Tracing antibody substitutions at a curlin interface

The starting design was an antibody Fv that had no reliably modelled position on its target, curlin from Microbulbifer sp. A4B17. All structures and effects on binding described here were computed rather than measured. Residues are numbered sequentially along each chain, not by an antibody numbering scheme.

Target sequence: MMKNIAPLSAGTALAIISHGAIADSNTATVYQEGISNTATAVQSDPTATNNTIDQTQIGDNNTSYAEQSANSDGGTIIHIQTGDMNNAESYQDNSVGAYIEINQGDNNQYVFTNQSFIDGSSMSITQDGDGQTAIANQVGTANIGNIFQ

Starting design: VH: EVQLQESGPSLVKPSQTLSLTCSVTGDSITSSYQSWIRKFPGNKLEYMGYISYKGDTYYHPSLKSRISITRDTSKNQHYLQLSSVTTEDTATYYCANNEDEYWGEGTLVTVSA VL: DIVLTQSPATLSVTPGDSVSLSCRASQSVRKKLHWYQQKSHESPRLLIKYAFLLESGIPSRFSGSGSGTDFTLSINSVETEDFGMYFCQQQRNYPPTFGGGTKLEIK

Folding the sequences together gives this model.
């Protein structure tokens, strides 16, 4: 089952719903409120199935990039940006049930995450200070990573 | 410490099947993916394929008709087979794991009559 | 396949010099670009993941930068153990591909 609804707000932004093979059941949802926010969701690899991307940008000049590529099945990427000039990048590949949740509540923050060859691993990153950087890479099964800043 | 070691014949005749073994110590092959990469004369590197922690395989499209990657989890080994070799398959063969973070020492395989 | 073009092919320097090695991708790989060192008779050694993340045990004189199509590996104050081959690799799109390498040699 495919969901093609991508809400657009008053800001200048792009919401990209990548298409996949029939019966891929990927879902991408983007909500943007404010000025000059950019959100990109990529689920275009034919082997990516049953994945979810949910991007929320409330504020100005935020950038959100989420990609679920080759052999990603049942993955979840959630980006919540409620400030200004925040940048979140998240990648999942060759993974089953991989989970990433990013919360950026202040300004000028950066997160880079990658999950590769995951079975049931999760990652949660919360940034509530200005100018913070978080970098996380997970490979393997049943790992749990949390970063609070 | 994770260590990988390639083994197999150093000389193979054209049209035969090249068979190599990668023995892994210090980690289980079921907790990461395992890949094969070869380096041709002239320093060109080619990613050949992988076997995932679940046993699923990926093969480079140019090799797909000739390549097989398998494993034996009880021996903590994985294997490369490349059929119908020609002199163009002469290369140093490496096994690697974890996004190609750990590499074996490499084994030179020469294909000649 | 994504083609990676490394330049220069050979770089001759004196220990103590600072150098930069270039890798250009035929299409964007964003930050999924890795750097390897290979010395004579050794296997490749991962230096940098994801364009900028220095691997554990790699000296801080090594650094990486770039995103998209243009990437740089920098070595500040080259030491004698740094001479050898350097390769970039992309893992954004399958098959992963490698650059042709840059040879760093003593002048």
């Amino acid at each position: 089952m495919m969901k093609n609804i991508a809400p657009l707000s008053a800001g200048t932004a792009l919401a990209i719903i990548s298409h996949g093979a029939i019966a891929d059941s990927n879902t991408a949802t983007v909500y943007q409120e404010g000025i000059s926010n950019t959100a990109t969701a990529v689920q275009s690899d034919p082997t990516a199935t049953n994945n979810t991307i949910d991007q929320t940008q409330i504020g100005d000049n935020n950038t959100s990039y989420a990609e679920q590529s080759a052999n990603s099945d049942g993955g979840t990427i959630i980006h919540i940006q409620t400030g200004d000039m925040n940048n979140a990048e998240s990648y999942q590949d060759n993974s089953v049930g991989a989970y990433i949740e990013i919360n950026q509540g202040d300004n000028n923050q950066y997160v880079f995450t990658n999950q590769s060859f995951i079975d049931g691993s999760s990652m949660s990153i919360t940034q509530d200070g200005d100018g913070q950087t978080a970098i996380a890479n997970q490979v393997g099964t049943a790992n749990i990573g949390n970063i609070f800043q | 410490e994770v260590q990988l070691q390639e083994s197999g014949p150093s000389l193979v005749k054209p049209s035969q099947t090249l068979s190599l073994t990668c023995s892994v110590t210090g980690d289980s092959i079921t907790s990461s993916y395992q890949s094969w990469i070869r380096k041709f004369p002239g320093n060109k590197l080619e990613y050949m394929g992988y076997i995932s922690y679940k046993g699923d395989t990926y093969y480079h499209p140019s090799l797909k008709s000739r390549i097989s990657i398998t494993r034996d989890t009880s021996k903590n080994q994985h294997y490369l087979q490349l059929s119908s070799v020609t002199t163009e398959d002469t290369a140093t063969y490496y096994c690697a794991n974890n996004e190609d973070e750990y590499w074996g020492e490499g084994t030179l395989v020469t294909v000649s009559a | 396949d994504i083609v990676l073009t490394q330049s220069p092919a050979t770089l001759s320097v004196t220990p103590g010099d600072s150098v930069s090695l270039s890798c250009r991708a035929s299409q964007s790989v964003r930050k999924k670009l890795h750097w390897y060192q290979q010395k004579s008779h050794e296997s490749p050694r991962l230096l940098i993941k994801y364009a900028f993340l220095l691997e554990s045990g790699i000296p801080s004189r090594f650094s990486g930068s770039g995103s998209g199509t243009d990437f740089t590996l920098s070595i500040n104050s080259v030491e004698t153990e740094d001479f050898g081959m350097y390769f970039c690799q992309q893992q954004r799109n399958y098959p992963p591909t490698f650059g042709g390498g840059t040879k760093l040699e003593i002048k």

The first candidate combined heavy-chain Lys54Arg in CDR-H2 with light-chain Tyr50Phe in CDR-L2, and was predicted to bind more tightly. A defined pose emerged, with Arg54 forming a salt bridge to target Asp119 and Phe50 resting against target Phe112, Asn114 and Asn137. Arginine offers a broader charged group than lysine, and phenylalanine lacks tyrosine's polar hydroxyl, so either might have helped. This candidate became the current lead.

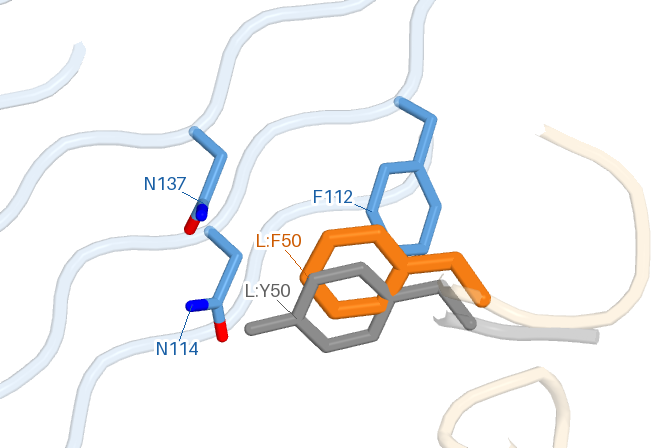
Light-chain Tyr50Phe, with the old side chain in gray, the new one in orange, and target Phe112, Asn114 and Asn137 in blue. Dashes in these pictures mark polar contacts in a single prediction; a bond that most other predictions lack is treated as absent in the text.

Heavy-chain Tyr53Thr with light-chain Arg30Ile greatly reduced predicted binding. In CDR-H2, Tyr53 had lain against target Phe117, Asp119 and Thr141, hydrogen bonding to the Asp119 backbone. In CDR-L1, Arg30 had contacted target Tyr65 and Tyr91, with a hydrogen bond to the latter and a salt bridge to Glu89. Isoleucine can make neither polar interaction, but the candidate could not be placed reliably enough to judge its contacts, and it was dropped.

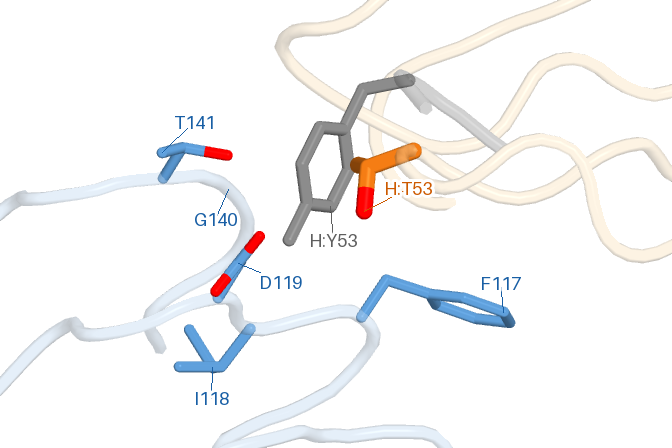
Heavy-chain Tyr53Thr beside target Phe117, Asp119 and Thr141.

Light-chain Arg30Tyr and Tyr94Lys were predicted to weaken binding sharply, and neither was kept. The pose again became uncertain. Tyr94, in CDR-L3, had only grazed target Asp93, Asn94 and Phe117, so losing Arg30 and its salt bridge seemed the likelier cause, although the new lysine could have contributed.

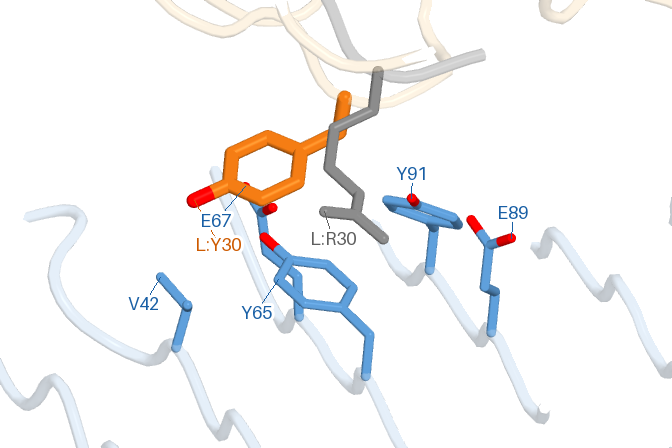
Light-chain Arg30Tyr near target Tyr65, Glu89 and Tyr91.

A candidate carrying light-chain Phe50Arg and Tyr94Leu was predicted to bind far more weakly. It had no dependable pose and was set aside. A flexible, charged arginine was plausibly a poor replacement for the ring beside target Phe112, though its effect could not be separated from that of the leucine.

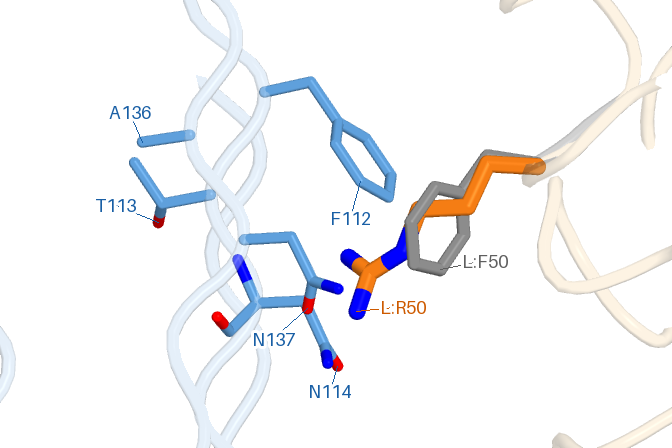
Light-chain Phe50Arg, overlaid on the earlier design's pose, with target Phe112, Asn114 and Asn137.

Light-chain Leu33Phe, made alone in CDR-L1, improved predicted binding. Neither side chain made consistent contact with the target. Elsewhere, heavy-chain Tyr50 gained packing against target Asn94, and heavy-chain Glu99 gained a hydrogen bond to target Asn114. The larger residue may therefore have acted indirectly, by adjusting how the loops sat. It joined the current lead.

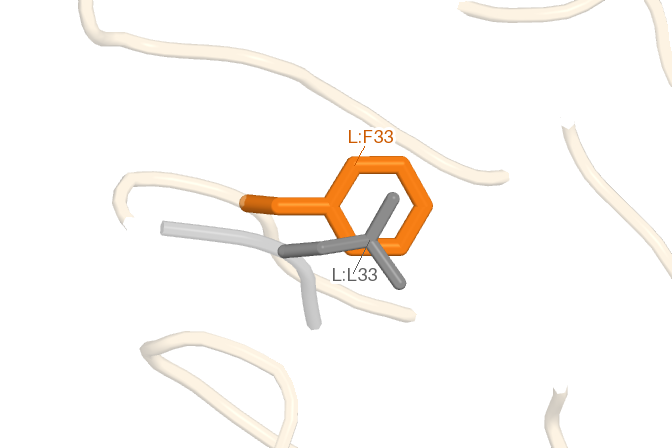
Light-chain Leu33Phe, with no target residue near enough to be drawn.

Heavy-chain Ser31Glu and Tyr53Thr were together predicted to strengthen binding. In CDR-H1, Ser31 had only brushed target Gly140 and Thr141, whereas Glu31 made a backbone hydrogen bond to Thr141. Thr53 gave up tyrosine's broad packing and backbone bonds but still hydrogen bonded to target Asp119. Heavy-chain Glu99 lost its bonds to target Asn114 and Ser116. Both substitutions were carried forward, and the result suggested that light-chain Arg30Ile had been the main problem in the earlier pairing with threonine.

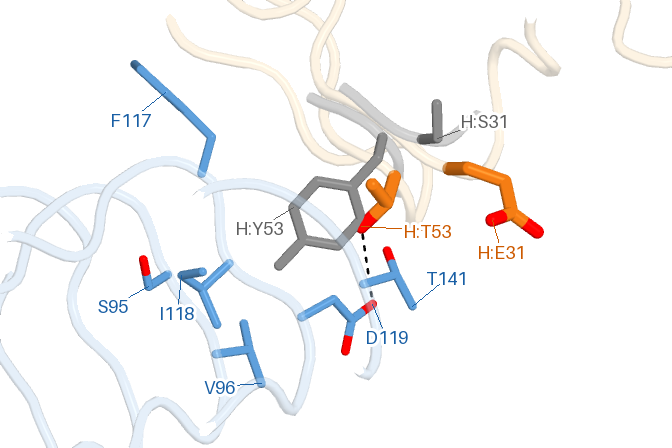
Heavy-chain Tyr53Thr and Ser31Glu with target Phe117, Asp119 and Thr141.

With heavy-chain Glu99Leu and light-chain Lys31Glu, predicted binding was essentially unchanged. Leu99, in CDR-H3, leaned on target Phe117 as glutamate had. Lys31 had formed a salt bridge to target Glu89, bonded to Tyr110 and touched Phe112. Its replacement put a like charge near Glu89 while hydrogen bonding to target Tyr91. New packing elsewhere, against target Asp119 and Ile135, may have offset the repulsion. The current lead stayed as it was.

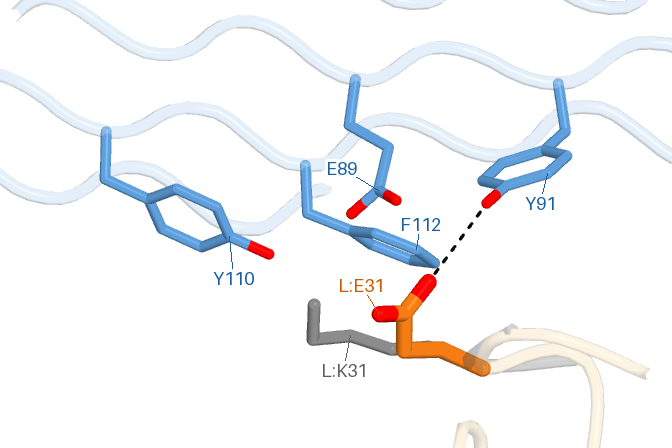
Light-chain Lys31Glu among target Glu89, Tyr91, Tyr110 and Phe112.

Heavy-chain Arg54Lys and light-chain Phe50Tyr restored two starting residues, and predicted binding fell steeply. Lys54 kept the salt bridge to target Asp119 but lost arginine's packing against it and Val96. Heavy-chain Glu31 and Thr53 also lost their hydrogen bonds. The new tyrosine added bonds to target Asn114 and Asn137, a reminder that extra hydrogen bonds need not mean a net gain. The pair was discarded.

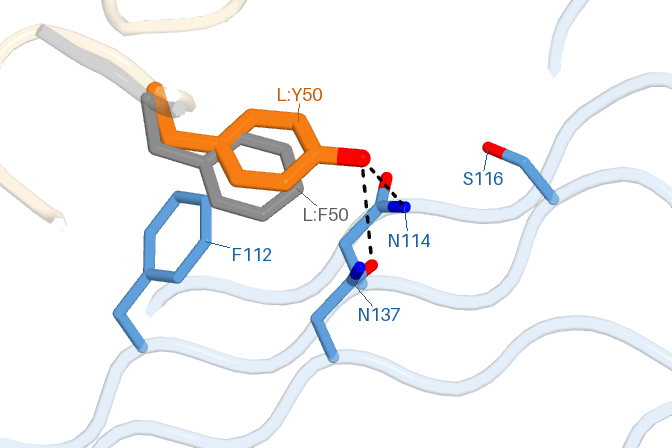
Light-chain Phe50Tyr beside target Phe112, Asn114, Ser116 and Asn137.

Heavy-chain Thr53Tyr with Arg54Lys was predicted to weaken binding greatly and was not retained. Tyr53 hydrogen bonded to target Asp119 and added packing there and at Thr141, while heavy-chain Glu31 lost its backbone bond. Lysine again preserved the salt bridge without reaching target Val96, suggesting that charge alone was insufficient at this position.

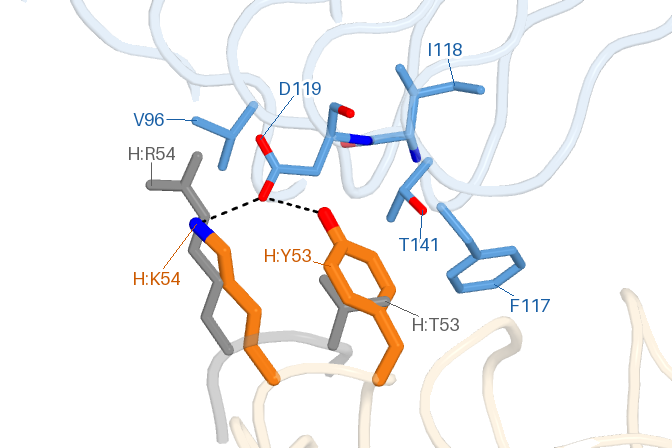
Heavy-chain Thr53Tyr and Arg54Lys near target Val96, Asp119 and Thr141.

Light-chain Phe50His and Tyr94Asp left predicted binding about the same. Histidine preserved the ring's packing and added hydrogen bonds to target Asn114 and Asn137. Tyr94 had by now settled against target Ala70, Asn94 and Phe117, bonding to Asn94. Aspartate kept only the Ala70 contact and bonded to target Asn71 instead. The changes were either both tolerated or mutually offsetting, and neither was adopted.

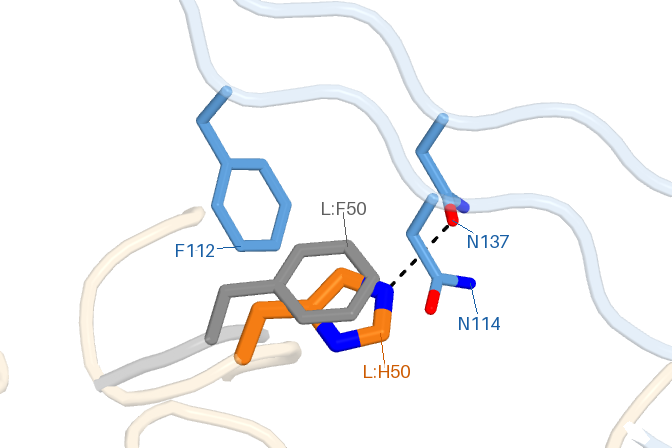
Light-chain Phe50His with target Phe112, Asn114 and Asn137.

The candidate with heavy-chain Thr53Val and light-chain Phe50Tyr was predicted to bind much more weakly. Valine resembles threonine in shape but has no hydroxyl, and it touched target Asp119 without hydrogen bonding. Heavy-chain Glu31 lost its backbone bond too, while the tyrosine added a bond to target Asn114. Either substitution could have been responsible, and the current lead stood.

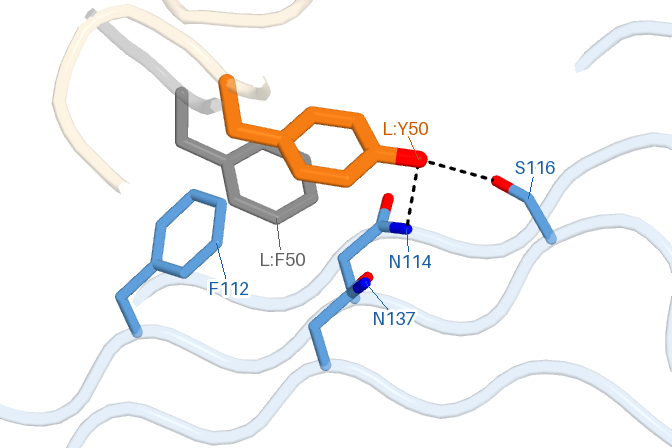
Light-chain Phe50Tyr near target Phe112, Asn114 and Asn137.

Pairing heavy-chain Thr53Phe with light-chain Phe50Tyr reduced predicted binding, though less severely. The tyrosine bonded to target Asn114 and Asn137, and the hydrogen bonds from heavy-chain positions 31 and 53 were again absent. Phe53 reached target Ile118 as well as Asp119, which might explain its smaller penalty compared with valine. This pair was also left behind.

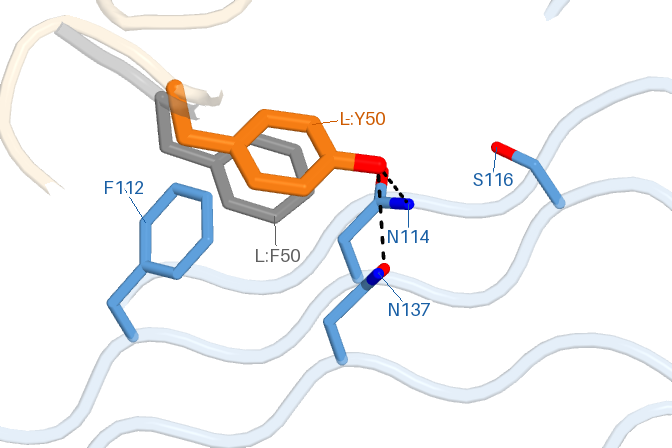
Light-chain Phe50Tyr alongside target Phe112, Asn114, Ser116 and Asn137.

Heavy-chain Arg54Lys with light-chain Lys31Met produced a large drop in predicted binding and was rejected. Methionine stayed against target Phe112 but lost the polar links to Glu89 and Tyr110. Lys54 retained its contacts with target Asp119 but not Val96. Since an earlier candidate had tolerated charge reversal at light-chain position 31, the loss of arginine was the stronger suspect.

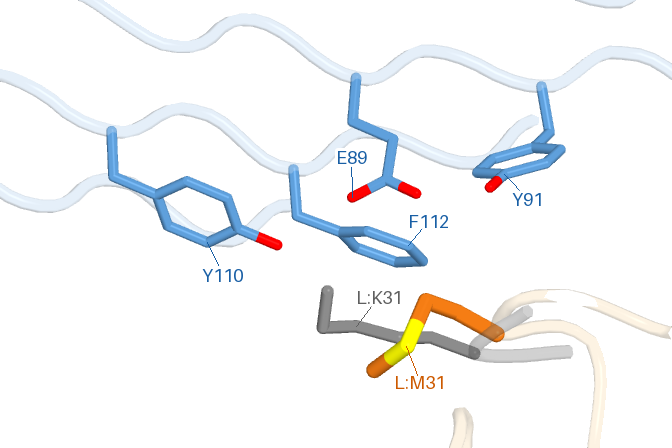
Light-chain Lys31Met beside target Glu89, Tyr110 and Phe112.

The candidate bearing heavy-chain Tyr33Glu and Glu99Asp was predicted to bind more tightly. In CDR-H1, Glu33 kept tyrosine's contact with target Phe117 but gave up its packing and backbone hydrogen bond at Asn94. The shorter Asp99 touched target Val139 as well as Phe117. Heavy-chain Glu31 lost its backbone bond, which was evidently dispensable here. These contacts did not readily explain the gain, but both substitutions entered the current lead.

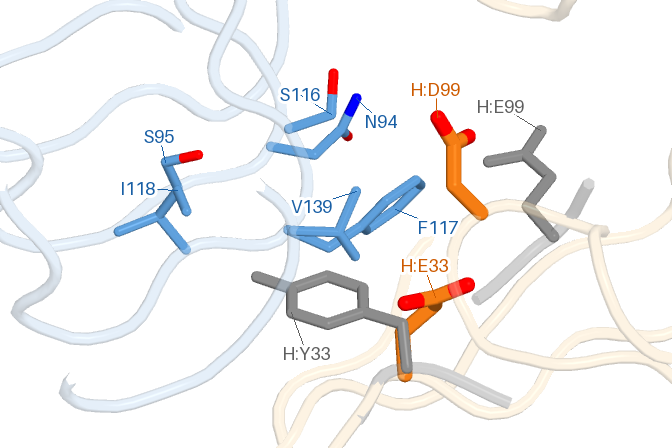
Heavy-chain Tyr33Glu and Glu99Asp with target Asn94, Phe117 and Val139.

Heavy-chain Tyr50Ile and light-chain Leu53Phe were predicted to weaken binding. In CDR-H2, Ile50 still met target Phe117 but lost tyrosine's packing and hydrogen bond at Asn94. Light-chain Tyr94 lost its bond to the same residue. Fuller contact between Phe53, in CDR-L2, and target Ile135 apparently did not compensate, and neither substitution was kept.

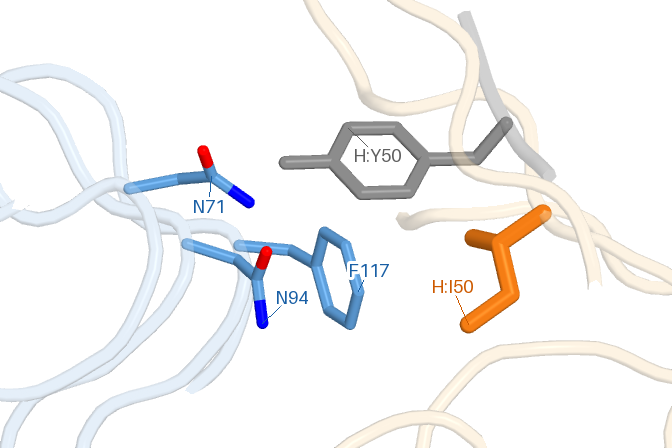
Heavy-chain Tyr50Ile near target Asn71, Asn94 and Phe117.

With heavy-chain Arg54Ile and light-chain Phe50Trp, predicted binding was greatly reduced. Isoleucine lost the salt bridge and the Val96 contact, scarcely reaching target Asp119. Tryptophan met the same target residues as phenylalanine, while light-chain Arg92 lost packing against target Glu67. Removing Arg54 was the simplest explanation, although the bulkier ring may have mattered too. The current lead was retained.

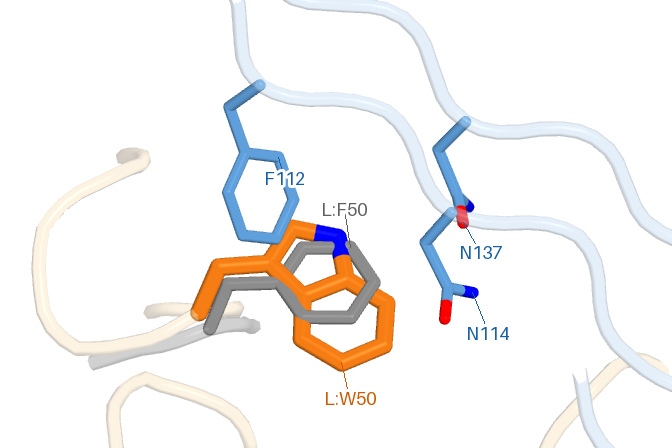
Light-chain Phe50Trp beside target Phe112, Asn114 and Asn137.

The best design overall carried heavy-chain Ser31Glu, Tyr33Glu, Tyr53Thr, Lys54Arg and Glu99Asp, with light-chain Leu33Phe and Tyr50Phe. It had a confidently modelled interface and was predicted to bind far more tightly than the starting design.

Final design: VH: EVQLQESGPSLVKPSQTLSLTCSVTGDSITESEQSWIRKFPGNKLEYMGYISTRGDTYYHPSLKSRISITRDTSKNQHYLQLSSVTTEDTATYYCANNDDEYWGEGTLVTVSA VL: DIVLTQSPATLSVTPGDSVSLSCRASQSVRKKFHWYQQKSHESPRLLIKFAFLLESGIPSRFSGSGSGTDFTLSINSVETEDFGMYFCQQQRNYPPTFGGGTKLEIK

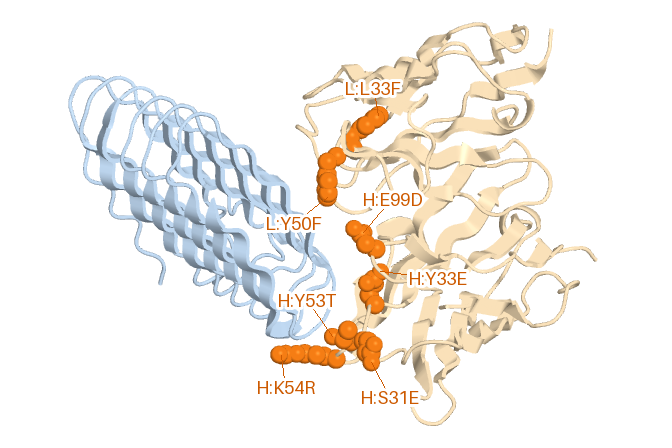
The whole final complex, with the target in pale blue, the binder in pale orange and side chains that differ from the start as orange spheres.

Against this target, the predictions favored positive side chains that paired with acidic residues while also packing against their neighbors. Heavy-chain Arg54 did this at target Asp119 and Val96, and light-chain Arg30 at target Glu89, Tyr65 and Tyr91. Every candidate that replaced either arginine had much weaker predicted binding, although each carried a second substitution. Light-chain Lys31, Lys32 and Arg92 added salt bridges to target Glu89, Asp93 and Glu67, respectively, with Lys31 appearing replaceable.

The predictions also favored a compact ring at light-chain position 50 against target Phe112, either phenylalanine or possibly histidine, and a small hydroxyl-bearing residue at heavy-chain position 53 beside target Asp119. Heavy-chain Tyr50 and light-chain Tyr94 hydrogen bonded to target Asn94, while heavy-chain Glu33 and Asp99 lay against target Phe117. Light-chain Phe33, the only substitution tested alone, helped without steady target contact.

On the evidence of paired substitutions, the changes to avoid were replacing either key arginine, putting tyrosine, tryptophan or arginine at light-chain position 50, and placing purely hydrophobic side chains at heavy-chain positions 50 or 53.